Biochemist: What surface does this nanobody cover on its target, the bacterial plasmid maintenance system killer protein?

Target: MIRSIRHKALRAYWIEGRTRGLNAEWLTRSAVILDALDSAVSPEDMDIPGLRFHRLKREMADRFSVRLTGNWRVTFAWSEQDAIDIDIEDYH

Starting binder: QLQLVESGGGLVQPGGSLRLSCAASGFIFLPRTMAWVRQPHGKGLEYIATIEPVEGTTWYSDSVKGRFTISRDNAKNTLYLQMNSLKPEDTAMYYCARLRNVRGRYSIAYKGQGTQVTVSS

Folding the sequences together gives this model.
Amino acid sequence: MIRSIRHKALRAYWIEGRTRGLNAEWLTRSAVILDALDSAVSPEDMDIPGLRFHRLKREMADRFSVRLTGNWRVTFAWSEQDAIDIDIEDYH
Amino acid sequence: QLQLVESGGGLVQPGGSLRLSCAASGFIFLPRTMAWVRQPHGKGLEYIATIEPVEGTTWYSDSVKGRFTISRDNAKNTLYLQMNSLKPEDTAMYYCARLRNVRGRYSIAYKGQGTQVTVSS
């Protein structure tokens, strides 16, 4: 399940049902990703075709990544059965 | 408290039309994939239509494609099913469902109590 979201606009979408602050492409892809995260009981449940799920390396080795669009990704950590600290990050 | 309340069912002649509604409460509706499923008397559940939350991408079973239209009003937390060209085979209990996505597969997370649709001459 989802426990916390760092990204302000993404949190407003998920918690309040507000769409302002996310463009249509990000909103469409984020909706699918968040629905999957809320249903997941482990990070590996996000290993879904097309999402490019992987664990991050080095100083961020406790975090995981799925592709949002272009050079952007949704990142998150895991605690017990919950996704935490969900954010949107640029790869550049 | 999570609730899905279906309405709009009834008796209709073959070739007729009905519009079903589903009022959702107790959860944030906007980010959820929603579905209509039906159960003919004495038979199993059939998924007939799904709608994704943002683009509203839809899927229809072959049994209803071209005749039924799923839609949603996110401002009113309401799911709809427009049923046209109804056939006796469409007679069933119709349920509104919230889906969950587990490893890329949808399943029913919650189902309402249903509304009866009966198509007979």

Structural biologist: A mostly helical face, spanning target Tyr13 to Gly17, Leu27 to Ser39 and the area around Asp45. Every structure and outcome I describe comes from a prediction model, and real binding may differ.

Biochemist: The first round is R103F. Binder Arg103 forms a salt bridge with target Asp45. Would the complex be more or less stable?

Structural biologist: Less stable, by prediction. No reliable pose emerges, plausibly because phenylalanine cannot pair with the acid. The start remains our reference, the best design so far, on which each round builds.

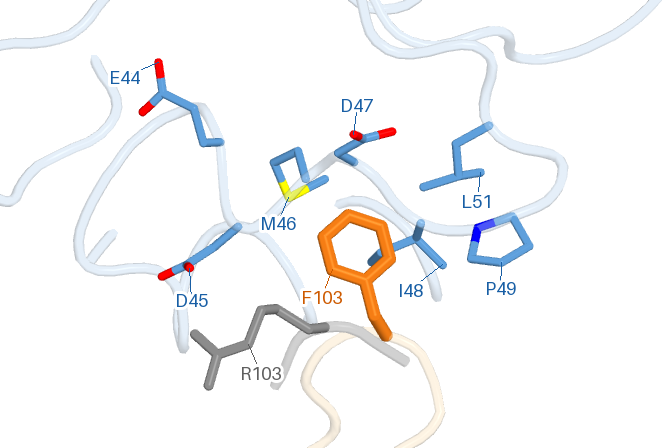
R103F is laid onto the earlier pose near target Asp45 and Ile48, with the old side chain gray, the new one orange and target residues blue. In every panel, a dashed line is a polar contact in that particular model; the text goes by what most predictions agree on, which may be fewer bonds.

Biochemist: Binder Arg100 only grazes target Ser39. Is R100H favourable or unfavourable for binding?

Structural biologist: Favourable in the model, so it becomes the reference. His100 brushes target Asp35 and Ser39, while binder Asn101 gains a backbone hydrogen bond to Asp35. The benefit may come through that neighbour.

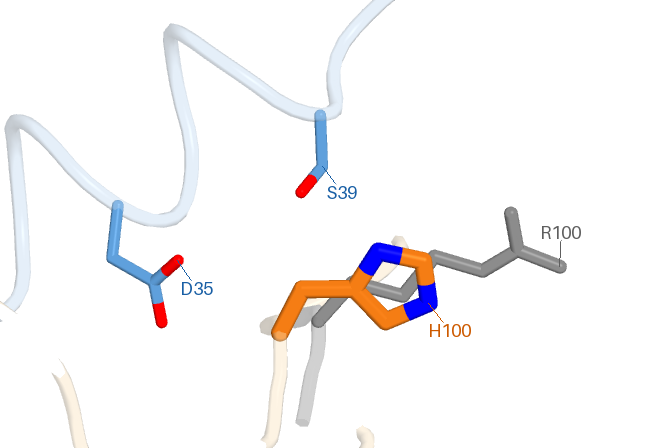
R100H is shown with target Asp35 and Ser39.

Biochemist: Binder Arg32 lies against target Trp14 and started with a salt bridge to target Asp38. If I order R32K, should I expect better or worse binding?

Structural biologist: Expect much worse. The binder has no dependable placement. Lysine keeps the charge, so arginine's reach or flat guanidinium group probably matters.

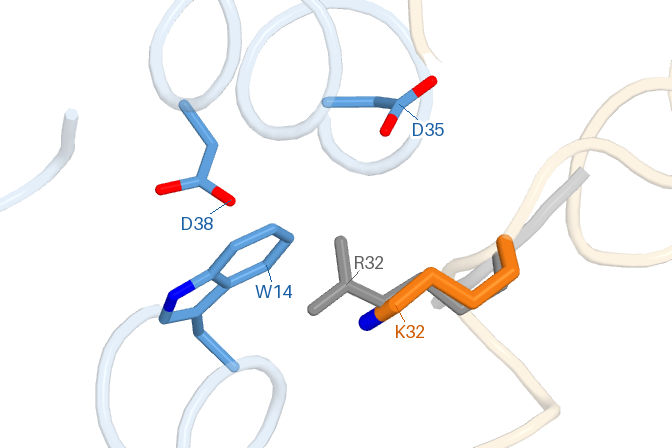
R32K is shown with target Trp14, Asp35 and Asp38.

Biochemist: Next come N101G and G104P together. Binder Asn101 makes backbone hydrogen bonds to target Asp35 and Ser39 and contacts Ala36; binder Gly104 skims target Ile48. Is recognition compromised?

Structural biologist: Yes, severely, the model suggests, and it finds no convincing pose. Glycine could loosen the loop and proline could distort it, but I cannot separate their effects.

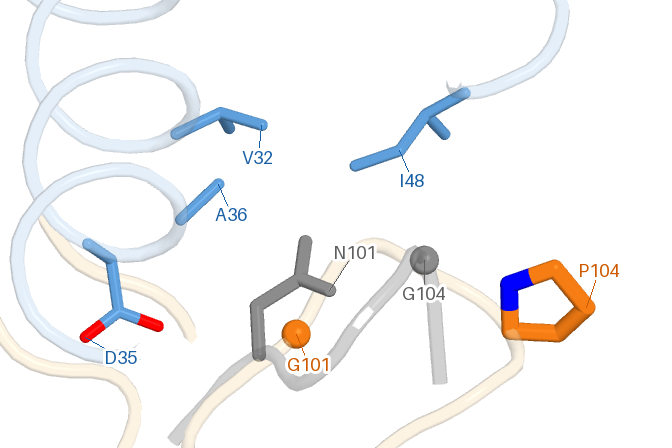
N101G and G104P appear beside target Asp35, Ala36 and Ile48.

Biochemist: True or false: R103L, replacing the arginine paired with target Asp45, would cost some binding.

Structural biologist: True, the predicted loss is large, and the pose is uncertain. Both hydrophobic replacements fare poorly, which points to a need for charge here.

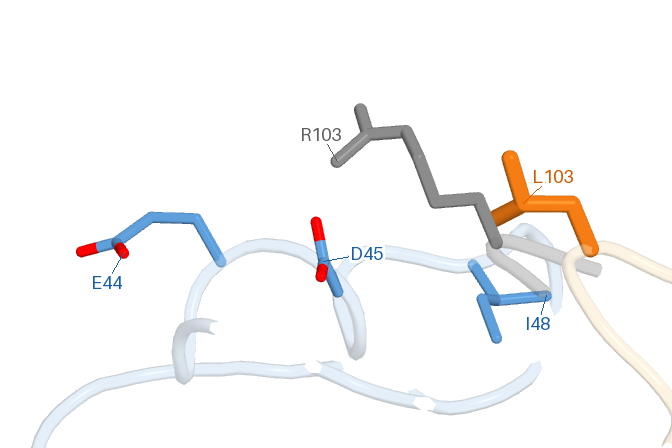
R103L is shown with target Glu44, Asp45 and Ile48.

Biochemist: Binder Pro53 rests on target Ala31, and binder Tyr106 lightly touches target Val32 and Asp35. With P53I and Y106R, is the complex more or less stable?

Structural biologist: Far less stable, as computed, with no trustworthy pose. Either the altered backbone at 53 or the lost aromatic ring at 106 could be responsible.

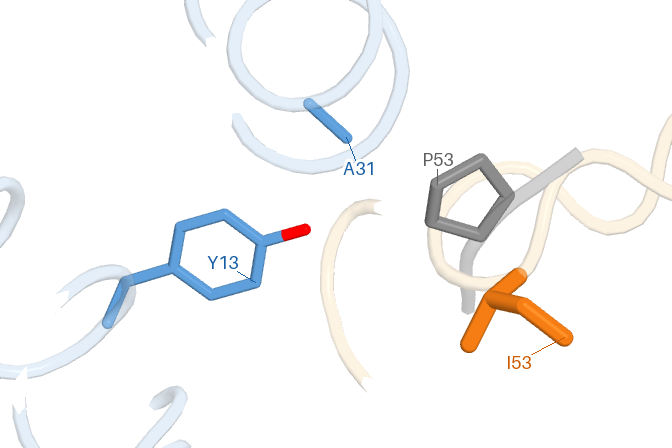
P53I is laid onto the earlier pose beside target Tyr13 and Ala31.

Biochemist: Is P53G alone, removing the ring that meets target Ala31, favourable or unfavourable?

Structural biologist: Strongly unfavourable in the prediction, which cannot place the binder reliably. Glycine gives up both contact surface and rigidity, and either might matter.

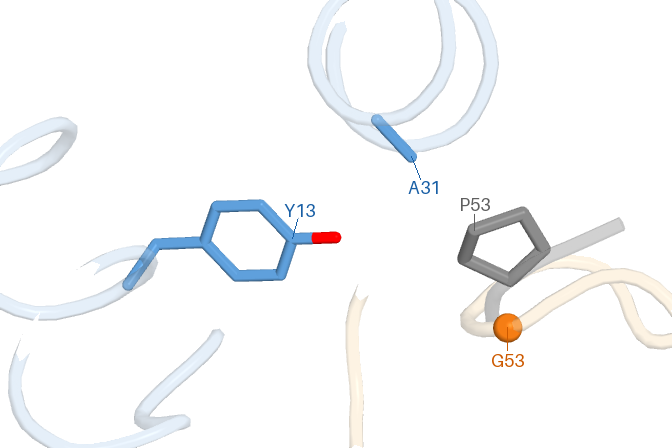
P53G is shown with target Tyr13 and Ala31.

Biochemist: I'm considering ordering N101L, which changes the asparagine lying against target Asp35 and Ala36. Does it bind better or worse than the reference?

Structural biologist: Much better, by prediction, and it becomes the reference. Leu101 keeps the backbone hydrogen bonds to target Asp35 and Ser39 and still meets Ala36, whose methyl group may suit a nonpolar neighbour. Binder Ile28 now reaches target Glu16, and binder Pro53 gains packing and a backbone hydrogen bond with target Thr28. Meanwhile, binder Arg32 loses its bridge to target Asp38, and binder Val54 leaves target Tyr13, so the interface seems to resettle.

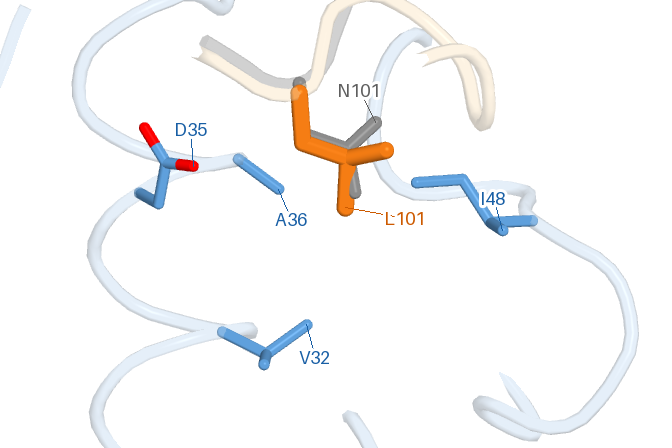
N101L appears among target Val32, Asp35, Ala36 and Ile48.

Biochemist: Binder Pro53 now nestles against target Thr28, Ala31 and Val32. Does P53F compromise recognition?

Structural biologist: Yes, predicted recognition falls sharply. There is no reliable pose to inspect, but a phenyl ring may be too large there, and it lacks proline's backbone constraint.

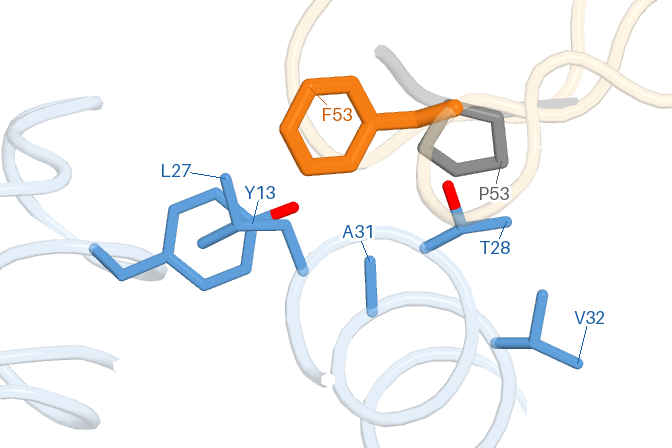
P53F is laid onto the earlier pose near target Thr28, Ala31 and Val32.

Biochemist: Binder Ile28 contacts target Ile15 and Glu16, while binder His100 grazes target Asp35 and Ser39. True or false: I28V with H100R would cost binding.

Structural biologist: False; the pair gains predicted binding and becomes the reference. Val28 keeps only the Glu16 contact, and the restored Arg100 brushes the same residues as histidine. These contacts don't explain the gain, and neither mutation can take sole credit.

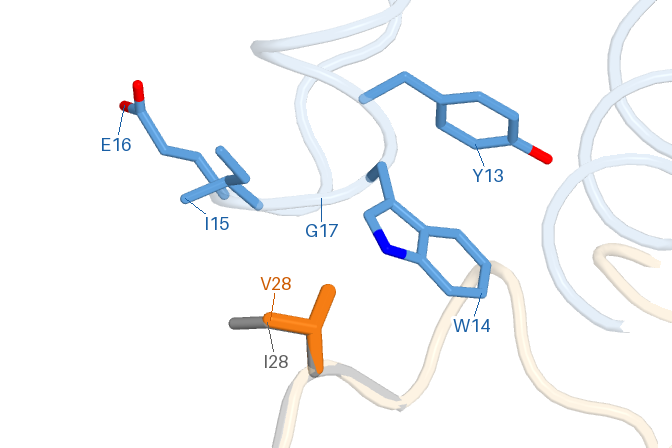
I28V is shown with target Ile15, Glu16 and their neighbours.

Biochemist: P53Q replaces the proline whose backbone hydrogen-bonds to target Thr28. Would that complex be more or less stable?

Structural biologist: Much less stable in the model. Gln53 retains only the contact with target Ala31, and binder Leu101 loses its backbone bond to target Ser39. Proline may help seat more than its own loop.

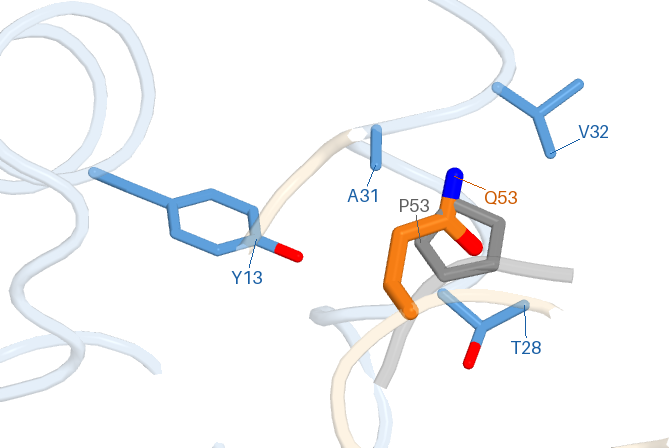
P53Q appears beside target Thr28, Ala31 and Val32.

Biochemist: Binder Leu101 sits on target Ala36, with backbone bonds to Asp35 and Ser39. Is L101V favourable or unfavourable?

Structural biologist: Highly unfavourable, as modelled. Val101 loses those bonds and makes only glancing contacts. Binder Pro53 loses packing against target Thr28 and Val32, as does binder Arg103 against target Asp45, although binder Arg32 gains a salt bridge to target Asp35. Shorter and branched nearer the backbone, valine probably seats the loop differently.

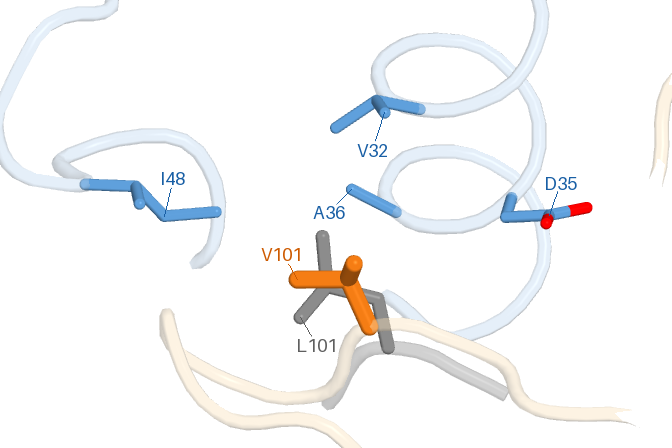
L101V is shown with target Val32, Asp35 and Ala36.

Biochemist: Suppose I order P53G on this reference, where the proline touches target Thr28, Ala31 and Val32. Better or worse?

Structural biologist: Far worse for predicted binding, again without a settled pose. The mutations adopted since apparently cannot make up for the missing ring.

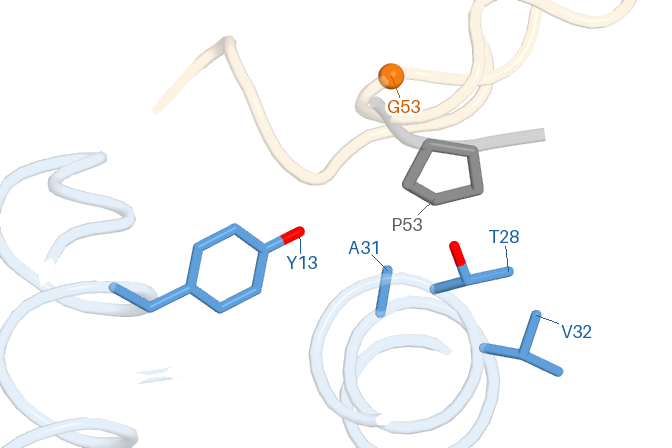
P53G appears beside target Thr28, Ala31 and Val32.

Biochemist: P53H with L101Q changes the residues resting on target Ala31 and Ala36, respectively. Does that compromise recognition?

Structural biologist: Yes, a large loss is expected, and the placement is unresolved. Other replacements of the proline suggest that P53H could suffice, but glutamine's share is unknown.

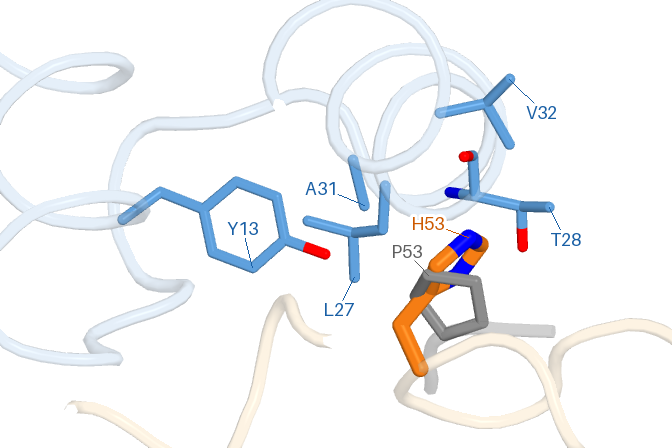
P53H is shown with target Leu27, Thr28, Ala31 and Val32.

Biochemist: Binder Arg32 still leans on target Trp14, without its original salt bridge. True or false: R32M would cost binding.

Structural biologist: True, computed binding drops steeply, leaving no credible pose. Neither lysine's charge nor methionine's nonpolar chain substitutes, so guanidinium against the tryptophan ring may be what counts.

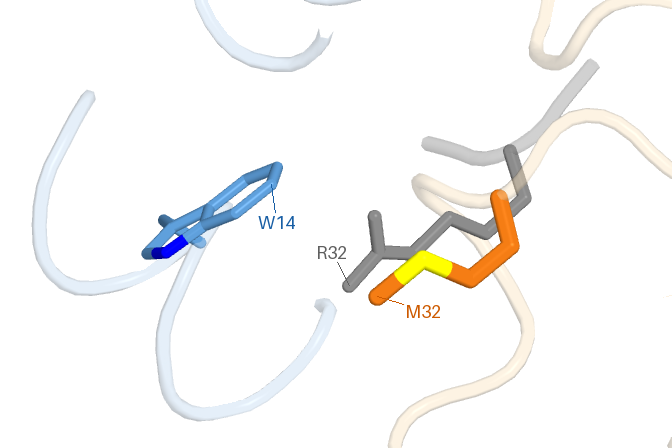
R32M appears beside target Trp14.

Biochemist: Binder Leu30 packs against target Tyr13. With L30F, would the complex be more or less stable?

Structural biologist: Far less stable, according to the model, which offers no firm pose. Both side chains are hydrophobic, so phenylalanine's size or shape is the likelier problem.

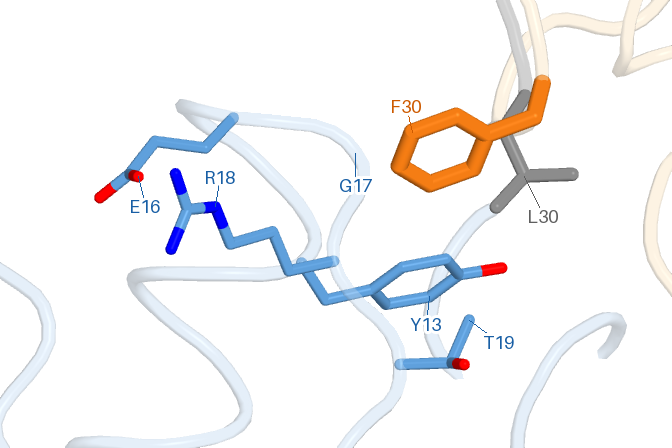
L30F is laid onto the earlier pose near target Tyr13, Gly17 and Thr19.

Biochemist: Binder Leu99 hardly reaches target Asp35. Is L99V favourable or unfavourable?

Structural biologist: Very unfavourable, by prediction, though Val99 makes the same faint contact. Binder Arg32 regains its bridge to target Asp38 and binder Arg100 settles against target Ser39, but binder Glu52 and Pro53 lose their hold on target Thr28. Leu99 may support the binding geometry indirectly.

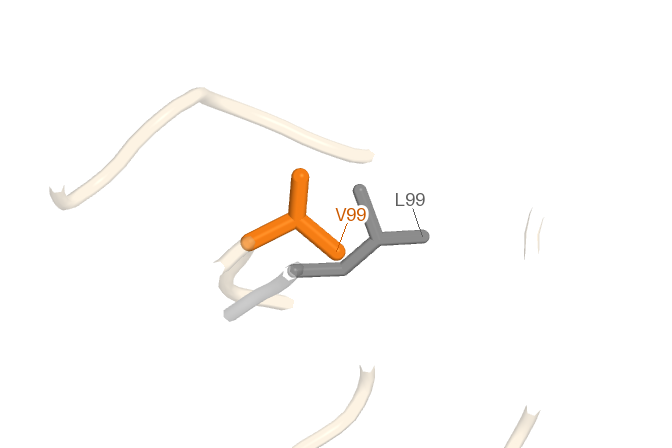
L99V is shown with no target residue close enough to draw.

Biochemist: Which design ranks best overall?

Structural biologist: The reference from round ten, whose confidently predicted complex ranks far above the start. It carries I28V and N101L, with position 100 back to arginine.

Final binder: QLQLVESGGGLVQPGGSLRLSCAASGFVFLPRTMAWVRQPHGKGLEYIATIEPVEGTTWYSDSVKGRFTISRDNAKNTLYLQMNSLKPEDTAMYYCARLRLVRGRYSIAYKGQGTQVTVSS

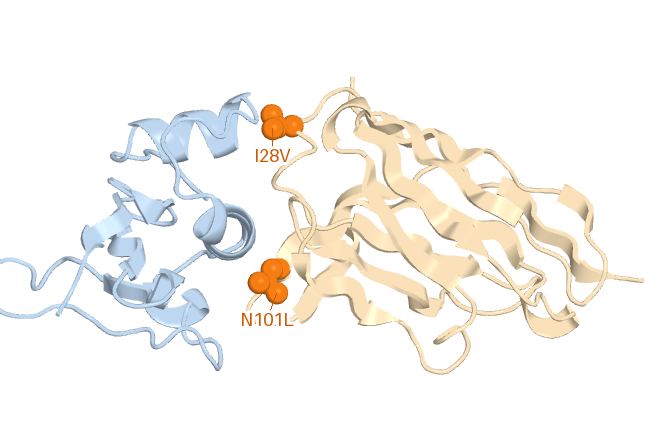
The whole final complex shows the target in pale blue and the binder in pale orange, with I28V and N101L as orange spheres.

Biochemist: So what does this target want from a binder?

Structural biologist: The predictions favour leucine at binder position 101 over target Ala36, with backbone bonds to Asp35 and Ser39, and a compact, rigid proline at binder 53 against target Thr28, Ala31 and Val32. They favour arginines at binder 32 and 103, facing target Trp14 and Asp45, and leucine at binder 30 against target Tyr13. Binder positions 28 and 100 appear more tolerant.

They argue against replacing that proline or either arginine, putting phenylalanine at 30, or shortening binder Leu99 or Leu101 to valine. In these models, an extra salt bridge does not rescue a variant that loses its packing around target Thr28.